# Tuning a minibinder against Hfq

The target is the RNA-binding protein Hfq from Bacillota: MKQAINIQDQILNQLRKDGTLVTVFLLNGYQIRGQVKAFDNFTVLLESEGKQQLVYKHGISTFVPAKAVKIQAVEAER

The starting design is a 76-residue minibinder: SQAFIIFDSENDDPAYAAKFRPHLEKAARQFKEAGDRESLELILLILKQEREKVSPEVARDLDYYIRLFERAIAEQ

Predicted starting complex, target first:
């Protein structure tokens, strides 16, 4: 049974569950690659080669997953 | 490959929302030209949801971005 939840959180959670490699484009023009290990309202924890980087959401522009993410919350929301 | 945005609705600095402009204008154009309707629709959906959580000043920028992506979808 689905409840209305934030679409961004659903995507991040699915990426975390699947371990999908993502490329994260930052607002300053740089990029970071890794797997989503955790996130909260303010941050995303990325891991690459056993090293973790904590990235603030306010520094992120886009995520580009290596594989498409399947999301079903849209139907449950309205 | 599918793309989407992360928007921190807890950040109410108007300059933050404005930083997205060059990124989203490029993305809307690139995904439209590539026929990537899935990325366009996903980003639009995220923008609409975040728009409901932000201050009026930030909402102005998000409304522009929403119109930008709606137009890109309509022009495919």
């Amino acid at each position: 049974m689905k409840q209305a939840i934030n679409i961004q959180d659903q995507i991040l959670n699915q990426l975390r569950k699947d371990g999908t490699l993502v490329t994260v484009f930052l607002l300053n023009g740089y990029q970071i690659r890794g797997q989503v290990k955790a996130f909260d309202n303010f941050t995303v924890l990325l891991e690459s080669e056993g090293k973790q980087q904590l990235v603030y959401k306010h520094g992120i522009s886009t995520f580009v997953p290596a594989k498409a993410v399947k999301i079903q919350a849209v139907e449950a929301e309205r | 490959s599918q793309a989407f945005i992360i928007f921190d609705s807890e950040n109410d600095d108007p300059a933050y929302a404005a930083k997205f402009r060059p990124h989203l204008e490029k993305a809307a154009r690139q995904f439209k030209e590539a026929g990537d309707r899935e990325s366009l629709e996903l980003i639009l959906l995220i923008l609409k949801q975040e728009r409901e959580k932000v201050s009026p000043e930030v909402a102005r920028d998000l409304d522009y971005y929403i119109r930008l992506f709606e137009r890109a979808i309509a022009e495919q």

The site on Hfq spans a helix carrying Ile7, Gln8 and Ile11, a strand running from Ser61 to Pro65, and nearby residues including Leu27, Lys57 and His58. The binder meets it with an N-terminal loop and two helices. All structures and effects here are computed, not measured.

Each mutant is compared with the parent sequence, the best design so far. Substitutions always refer to the binder.

## p.Ile46Tyr

Ile46, in the binder's second helix, rests against Hfq Ile7 and Gln8. Is p.Ile46Tyr expected to raise or lower affinity?

Prediction: Neither. Tyrosine keeps both partners, suggesting room for a ring. Elsewhere, some contacts disappear while binder Phe4 reaches Hfq Ile71. The parent sequence stays.

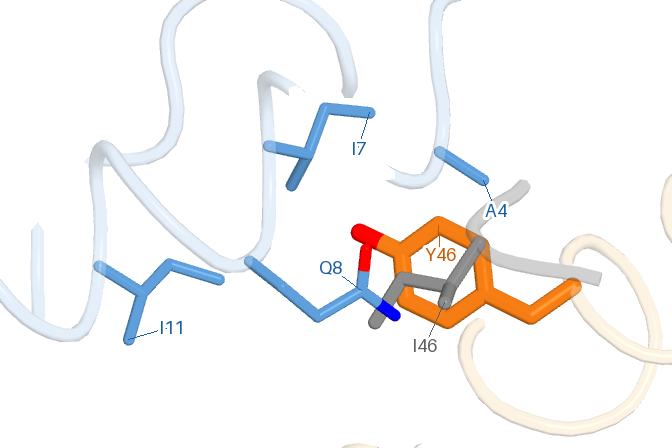
p.Ile46Tyr near Hfq Ile7, Gln8 and Ile11, with the old side chain gray, the new one orange and target residues blue. Only one of the repeated predictions is pictured each time, with dashes for its possible hydrogen bonds; the text goes by what most predictions agree on, which may be fewer bonds.

## p.Ile6Val

Ile6, in the binder's loop, touches Hfq Gln8, Leu12, Lys57, Ile60 and Phe63, and shares a backbone hydrogen bond with Hfq Ser61. Is binding enhanced by p.Ile6Val?

Prediction: No, it is essentially unaltered, and isoleucine stays. Valine loses only Hfq Leu12, which binder Phe4 picks up, perhaps compensating for the shorter side chain.

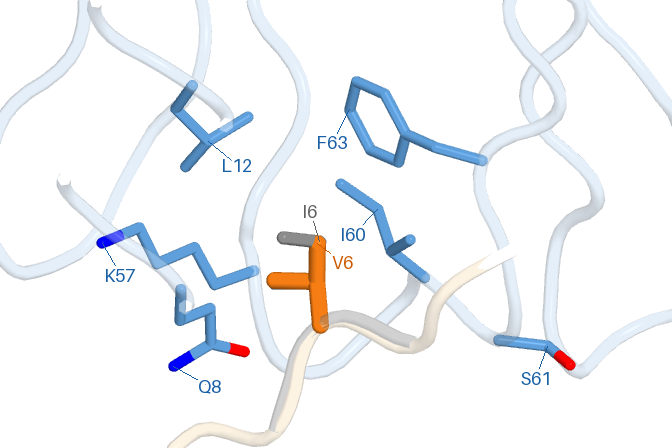
p.Ile6Val among Hfq Gln8, Leu12, Lys57, Ile60, Ser61 and Phe63.

## p.Phe4Tyr + p.Ile5Lys

In the same loop, Phe4 lies against Hfq Ile11, Phe63 and Pro65, while binder Ile5 grazes Hfq Gln8, Ser61 and Thr62. Does p.Phe4Tyr + p.Ile5Lys reduce binding?

Prediction: Yes, sharply, and the pair is dropped. No reliable bound structure emerges. Extra polarity may disrupt this hydrophobic stretch, but this mutant alone cannot apportion the blame.

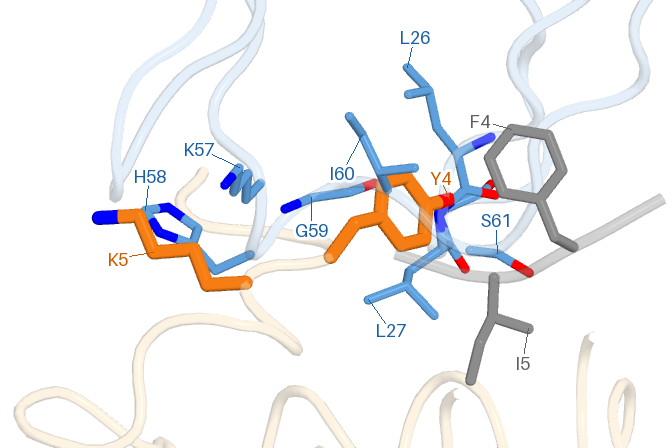
p.Phe4Tyr + p.Ile5Lys overlaid on the parent's pose, with Hfq Leu26 to Asn28 and Lys57 to Ser61.

## p.Phe4Tyr

Besides its ring contacts, binder Phe4 forms a backbone hydrogen bond with Hfq Phe63. Will p.Phe4Tyr alone let the binder engage Hfq more strongly?

Prediction: No, less strongly, so phenylalanine stays. The contacts are unchanged and do not explain the loss. Placing a hydroxyl among hydrophobic residues may cost it favorable interactions with water.

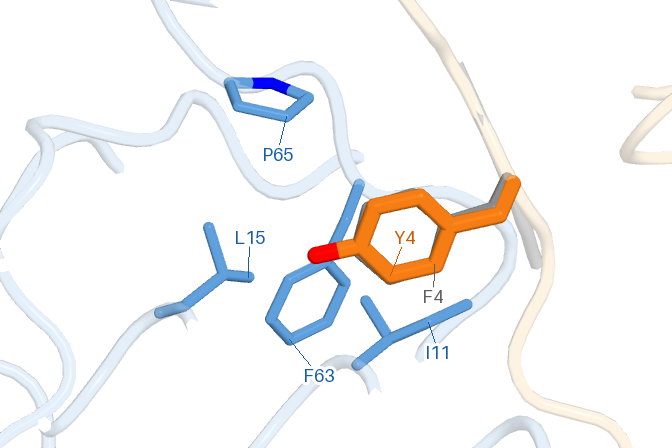
p.Phe4Tyr beside Hfq Ile11, Leu15, Phe63 and Pro65.

## p.Phe7Leu

Phe7, in the binder's loop, hydrogen-bonds to Hfq Gln8 through its backbone. How does p.Phe7Leu look for binding?

Prediction: Unremarkable, with binding about the same. Leucine keeps that bond, which needs no ring, although binder Ile6 and Glu50 lose interactions with Hfq Gln8. The substitution is not retained.

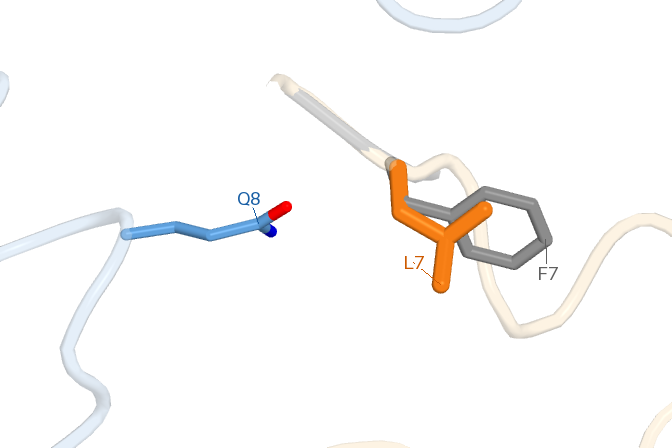
p.Phe7Leu next to Hfq Gln8.

## p.Phe7His + p.Leu45Glu

Binder Phe7 bonds to Hfq Gln8, while Leu45, in the binder's second helix, leans on Hfq Ile7. Is p.Phe7His + p.Leu45Glu expected to enhance or reduce affinity?

Prediction: To reduce it greatly. The binder cannot be placed with confidence, and the pair is discarded. A charge beside hydrophobic Hfq Ile7 is a plausible cause, though histidine may contribute.

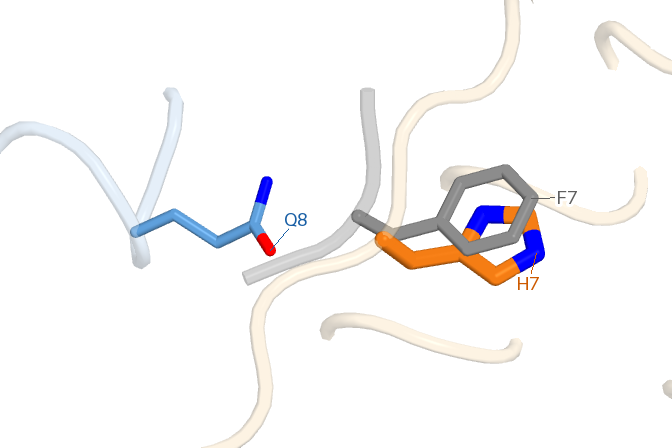
The p.Phe7His substitution beside Hfq Gln8.

## p.Leu42Lys

Leu42, in the binder's second helix, contacts Hfq Ile11 and Ile71. Is binding enhanced by p.Leu42Lys?

Prediction: No, it is diminished, and leucine stays. Lysine leaves both isoleucines for Hfq Val74, probably because its charged tip suits their oily surface poorly.

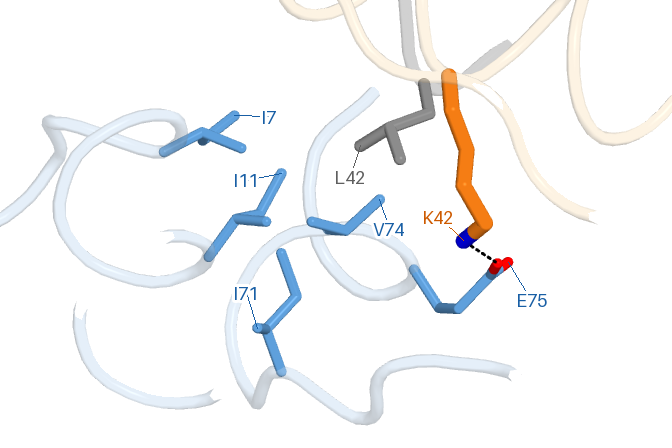
p.Leu42Lys with Hfq Ile11, Ile71 and Val74.

## p.Ala27Leu + p.Gln49Asp

Ala27, in the binder's first helix, makes no lasting target contact. Gln49, in its second, touches Hfq Asn6 and Ile7 and hydrogen-bonds to the backbone of Hfq Ile5 and Ile7. Does p.Ala27Leu + p.Gln49Asp reduce binding?

Prediction: No, it increases it, and this mutant becomes the parent sequence. Binder Leu27 reaches Hfq Thr62, while Asp49 keeps the packing and hydrogen bond with Hfq Ile7 only. Leucine may fill a gap, and aspartate may suit the exposed backbone amides where Hfq's helix begins. Either or both could explain the gain.

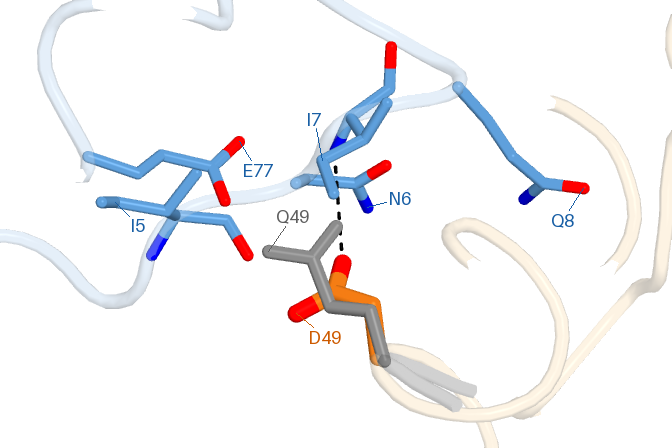
The p.Gln49Asp substitution near Hfq Ile5, Asn6, Ile7 and Gln8.

## p.Leu42Ile

In the new parent sequence, binder Leu42 touches Hfq Ile11. Will p.Leu42Ile let the binder engage more strongly?

Prediction: No, about as strongly, so leucine remains. Isoleucine trades Hfq Ile11 for Ile71. Given the lysine result, hydrophobicity seems to matter more here than exact shape.

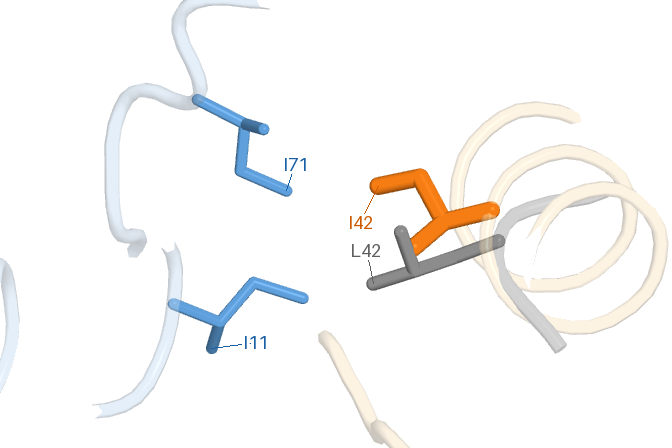
p.Leu42Ile with Hfq Ile11 and Ile71.

## p.Phe31Leu

Phe31, in the binder's first helix, has no consistent contact with Hfq. How does p.Phe31Leu look for binding?

Prediction: Promising, as binding improves, and the substitution is carried forward. Leucine makes no consistent contact either, and binder Asp49 and Glu50 each lose an interaction. The contacts do not explain the gain, which might reflect packing within the binder.

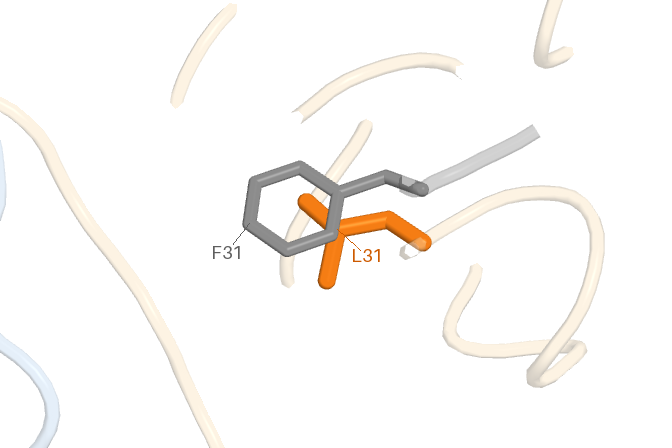
p.Phe31Leu, with no Hfq residue close enough to draw.

## p.Ile5Phe + p.Ile6Glu

Binder Ile5 only brushes the target, whereas Ile6 nestles against a patch including Hfq Leu12, Ile60 and Phe63. Is p.Ile5Phe + p.Ile6Glu expected to raise or lower affinity?

Prediction: To lower it severely, leaving no dependable pose. Burying glutamate in that patch would probably be costly, but the bulkier phenylalanine could also interfere. Neither is kept.

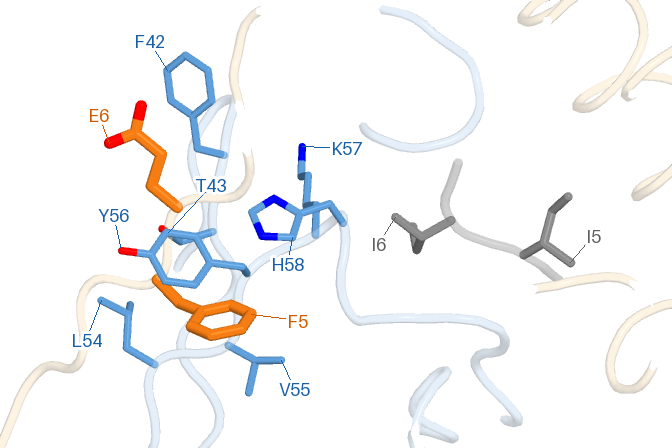
p.Ile5Phe + p.Ile6Glu overlaid on the parent's pose, with Hfq Phe42, Thr43 and Leu54 to His58.

## p.Asn11Gly

Asn11, in the binder's loop, lightly touches Hfq His58. Is binding enhanced by p.Asn11Gly?

Prediction: No, it is diminished, and asparagine stays. Glycine makes no stable contact, and binder Asp8 shifts from Hfq His58 to Lys57. Despite some new contacts elsewhere, a more flexible loop may be harder to hold in place.

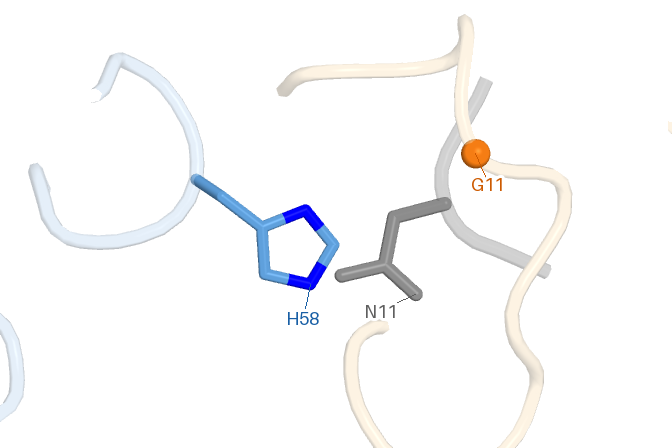
p.Asn11Gly near Hfq His58.

## p.Leu45Val + p.Glu50Arg

In the binder's second helix, Leu45 meets Hfq Ile7 and Glu50 hydrogen-bonds to Hfq Gln8. Does p.Leu45Val + p.Glu50Arg reduce binding?

Prediction: Yes, it reduces it, and the pair is set aside. The shorter valine loses Hfq Ile7, and arginine touches Hfq Gln8 without the hydrogen bond. Either loss could be responsible.

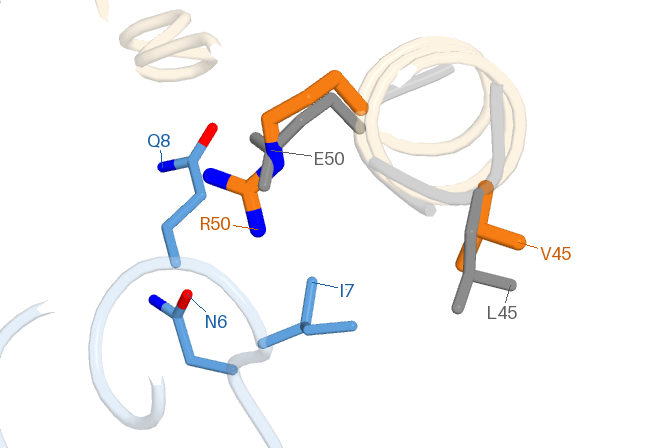
p.Leu45Val + p.Glu50Arg beside Hfq Asn6, Ile7 and Gln8.

## p.Asp8Ser

Asp8, in the binder's loop, sits against Hfq His58. Will p.Asp8Ser let the binder engage more strongly?

Prediction: No, about as strongly. Serine gives up the contact, which suggests that it contributes little. The parent sequence is unchanged.

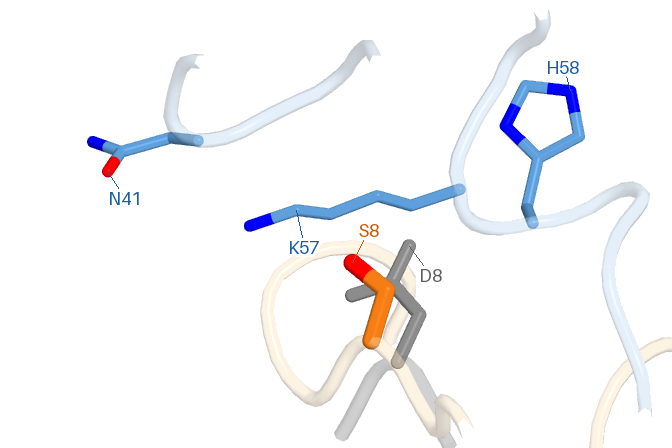
p.Asp8Ser with Hfq Asn41, Lys57 and His58.

## p.Phe7Leu in the current parent sequence

The backbone of binder Phe7 still bonds to Hfq Gln8. How does p.Phe7Leu look in this background?

Prediction: Unremarkable again, with binding unchanged, and it is not adopted. That bond survives while other contacts shift, including the loss of binder Ile6's backbone bond to Hfq Ser61. New packing on Hfq Thr62 and Ile11 may offset the losses.

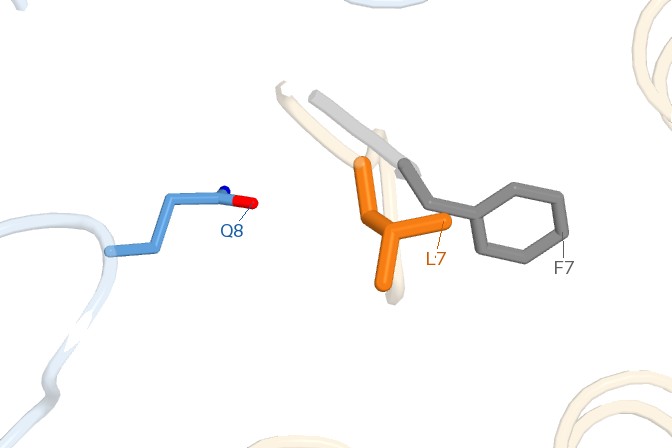
p.Phe7Leu alongside Hfq Gln8.

## p.Gln2Leu

Gln2, near the binder's N-terminus, contacts Hfq Ala68 and Val69 and hydrogen-bonds to the latter's backbone. Is p.Gln2Leu expected to enhance or reduce affinity?

Prediction: To reduce it, so glutamine stays. Leucine merely skims Hfq Phe63, Pro65 and Val69, and binder Phe4 loses Hfq Pro65. Glutamine's hydrogen bond probably pins down this end of the loop.

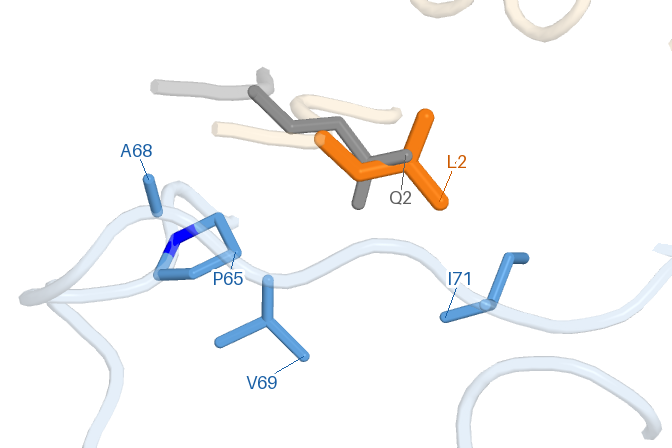
p.Gln2Leu near Hfq Pro65, Ala68, Val69 and Ile71.

## p.Ile5Leu

Binder Ile5 makes only glancing contact with Hfq Gln8, Ser61 and Thr62. Is binding enhanced by p.Ile5Leu?

Prediction: No, it is diminished, and the substitution is dropped. Leucine grazes the same residues, while binder Ile6 loses Hfq Gln8. Isoleucine branches close to the backbone, which may favor the extended shape that pairs with Hfq's strand.

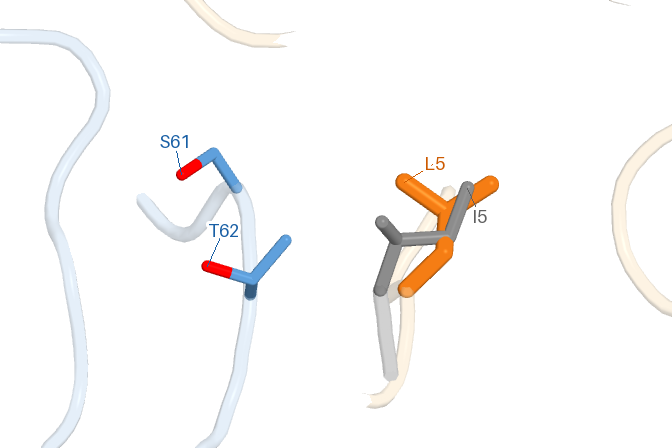
p.Ile5Leu beside Hfq Ser61 and Thr62.

## p.Phe20Met

Phe20, in the binder's first helix, rests on Hfq Leu27. Does p.Phe20Met reduce binding?

Prediction: No, it increases it, and methionine is kept. It retains the contact with Hfq Leu27, which binder Tyr16 loses. Binder Asp8, Glu10 and Ile46 gain contacts with Hfq Lys57, Phe42 and Ile11, respectively. A flexible hydrophobic side chain may let the binder settle more snugly.

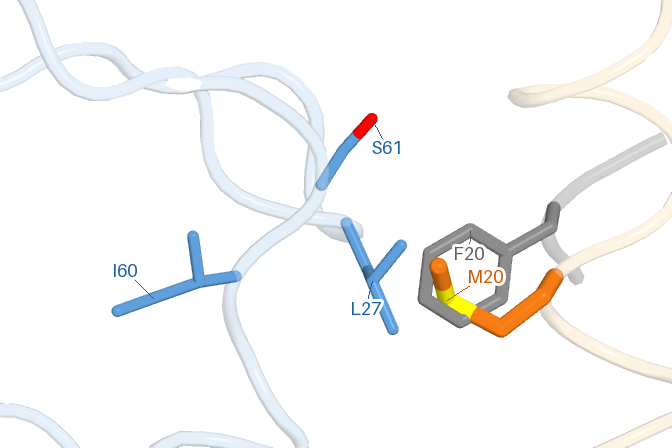
p.Phe20Met with Hfq Leu27, Ile60 and Ser61.

## The final design: p.Phe20Met + p.Ala27Leu + p.Phe31Leu + p.Gln49Asp

The best design overall is: SQAFIIFDSENDDPAYAAKMRPHLEKLARQLKEAGDRESLELILLILKDEREKVSPEVARDLDYYIRLFERAIAEQ

Its interface is confidently modelled, and it is predicted to bind far better than the starting design.

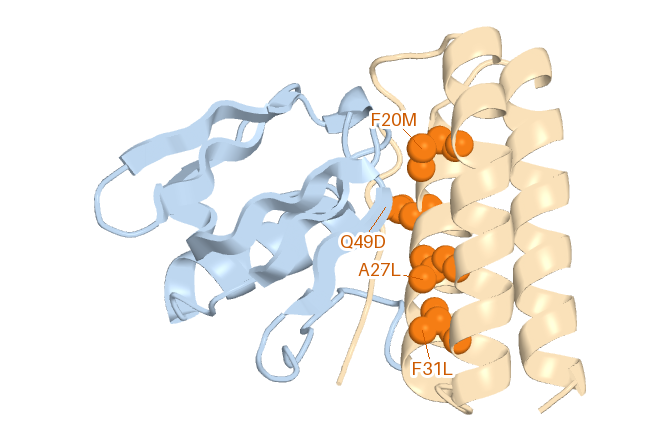
The final complex, with Hfq pale blue, the binder pale orange and the substituted side chains as orange spheres.

## What Hfq wants from a binder

The predictions favor a loop that pairs its backbone with Hfq Ser61 and Phe63 while pressing hydrophobic side chains against the neighboring helix and strand. On the binder, that means phenylalanine at position 4 and isoleucine or valine at 6, supported by hydrogen-bonding Gln2, branched Ile5 and Asn11. Position 7 tolerates leucine, and position 8 serine.

In the binder's helices, they favor methionine at 20 against Hfq Leu27, leucine at 31, leucine or isoleucine at 42, and binder Leu27 together with Asp49. Position 46 accepts isoleucine or tyrosine, and Leu45 with Glu50 is preferred to valine with arginine.

The predictions argue against tyrosine at 4, lysine at 42, leucine at 2 or 5, and glycine at 11. The largest predicted losses all involve a new charge at binder position 5, 6 or 45, although each comes with a second substitution that may share the blame.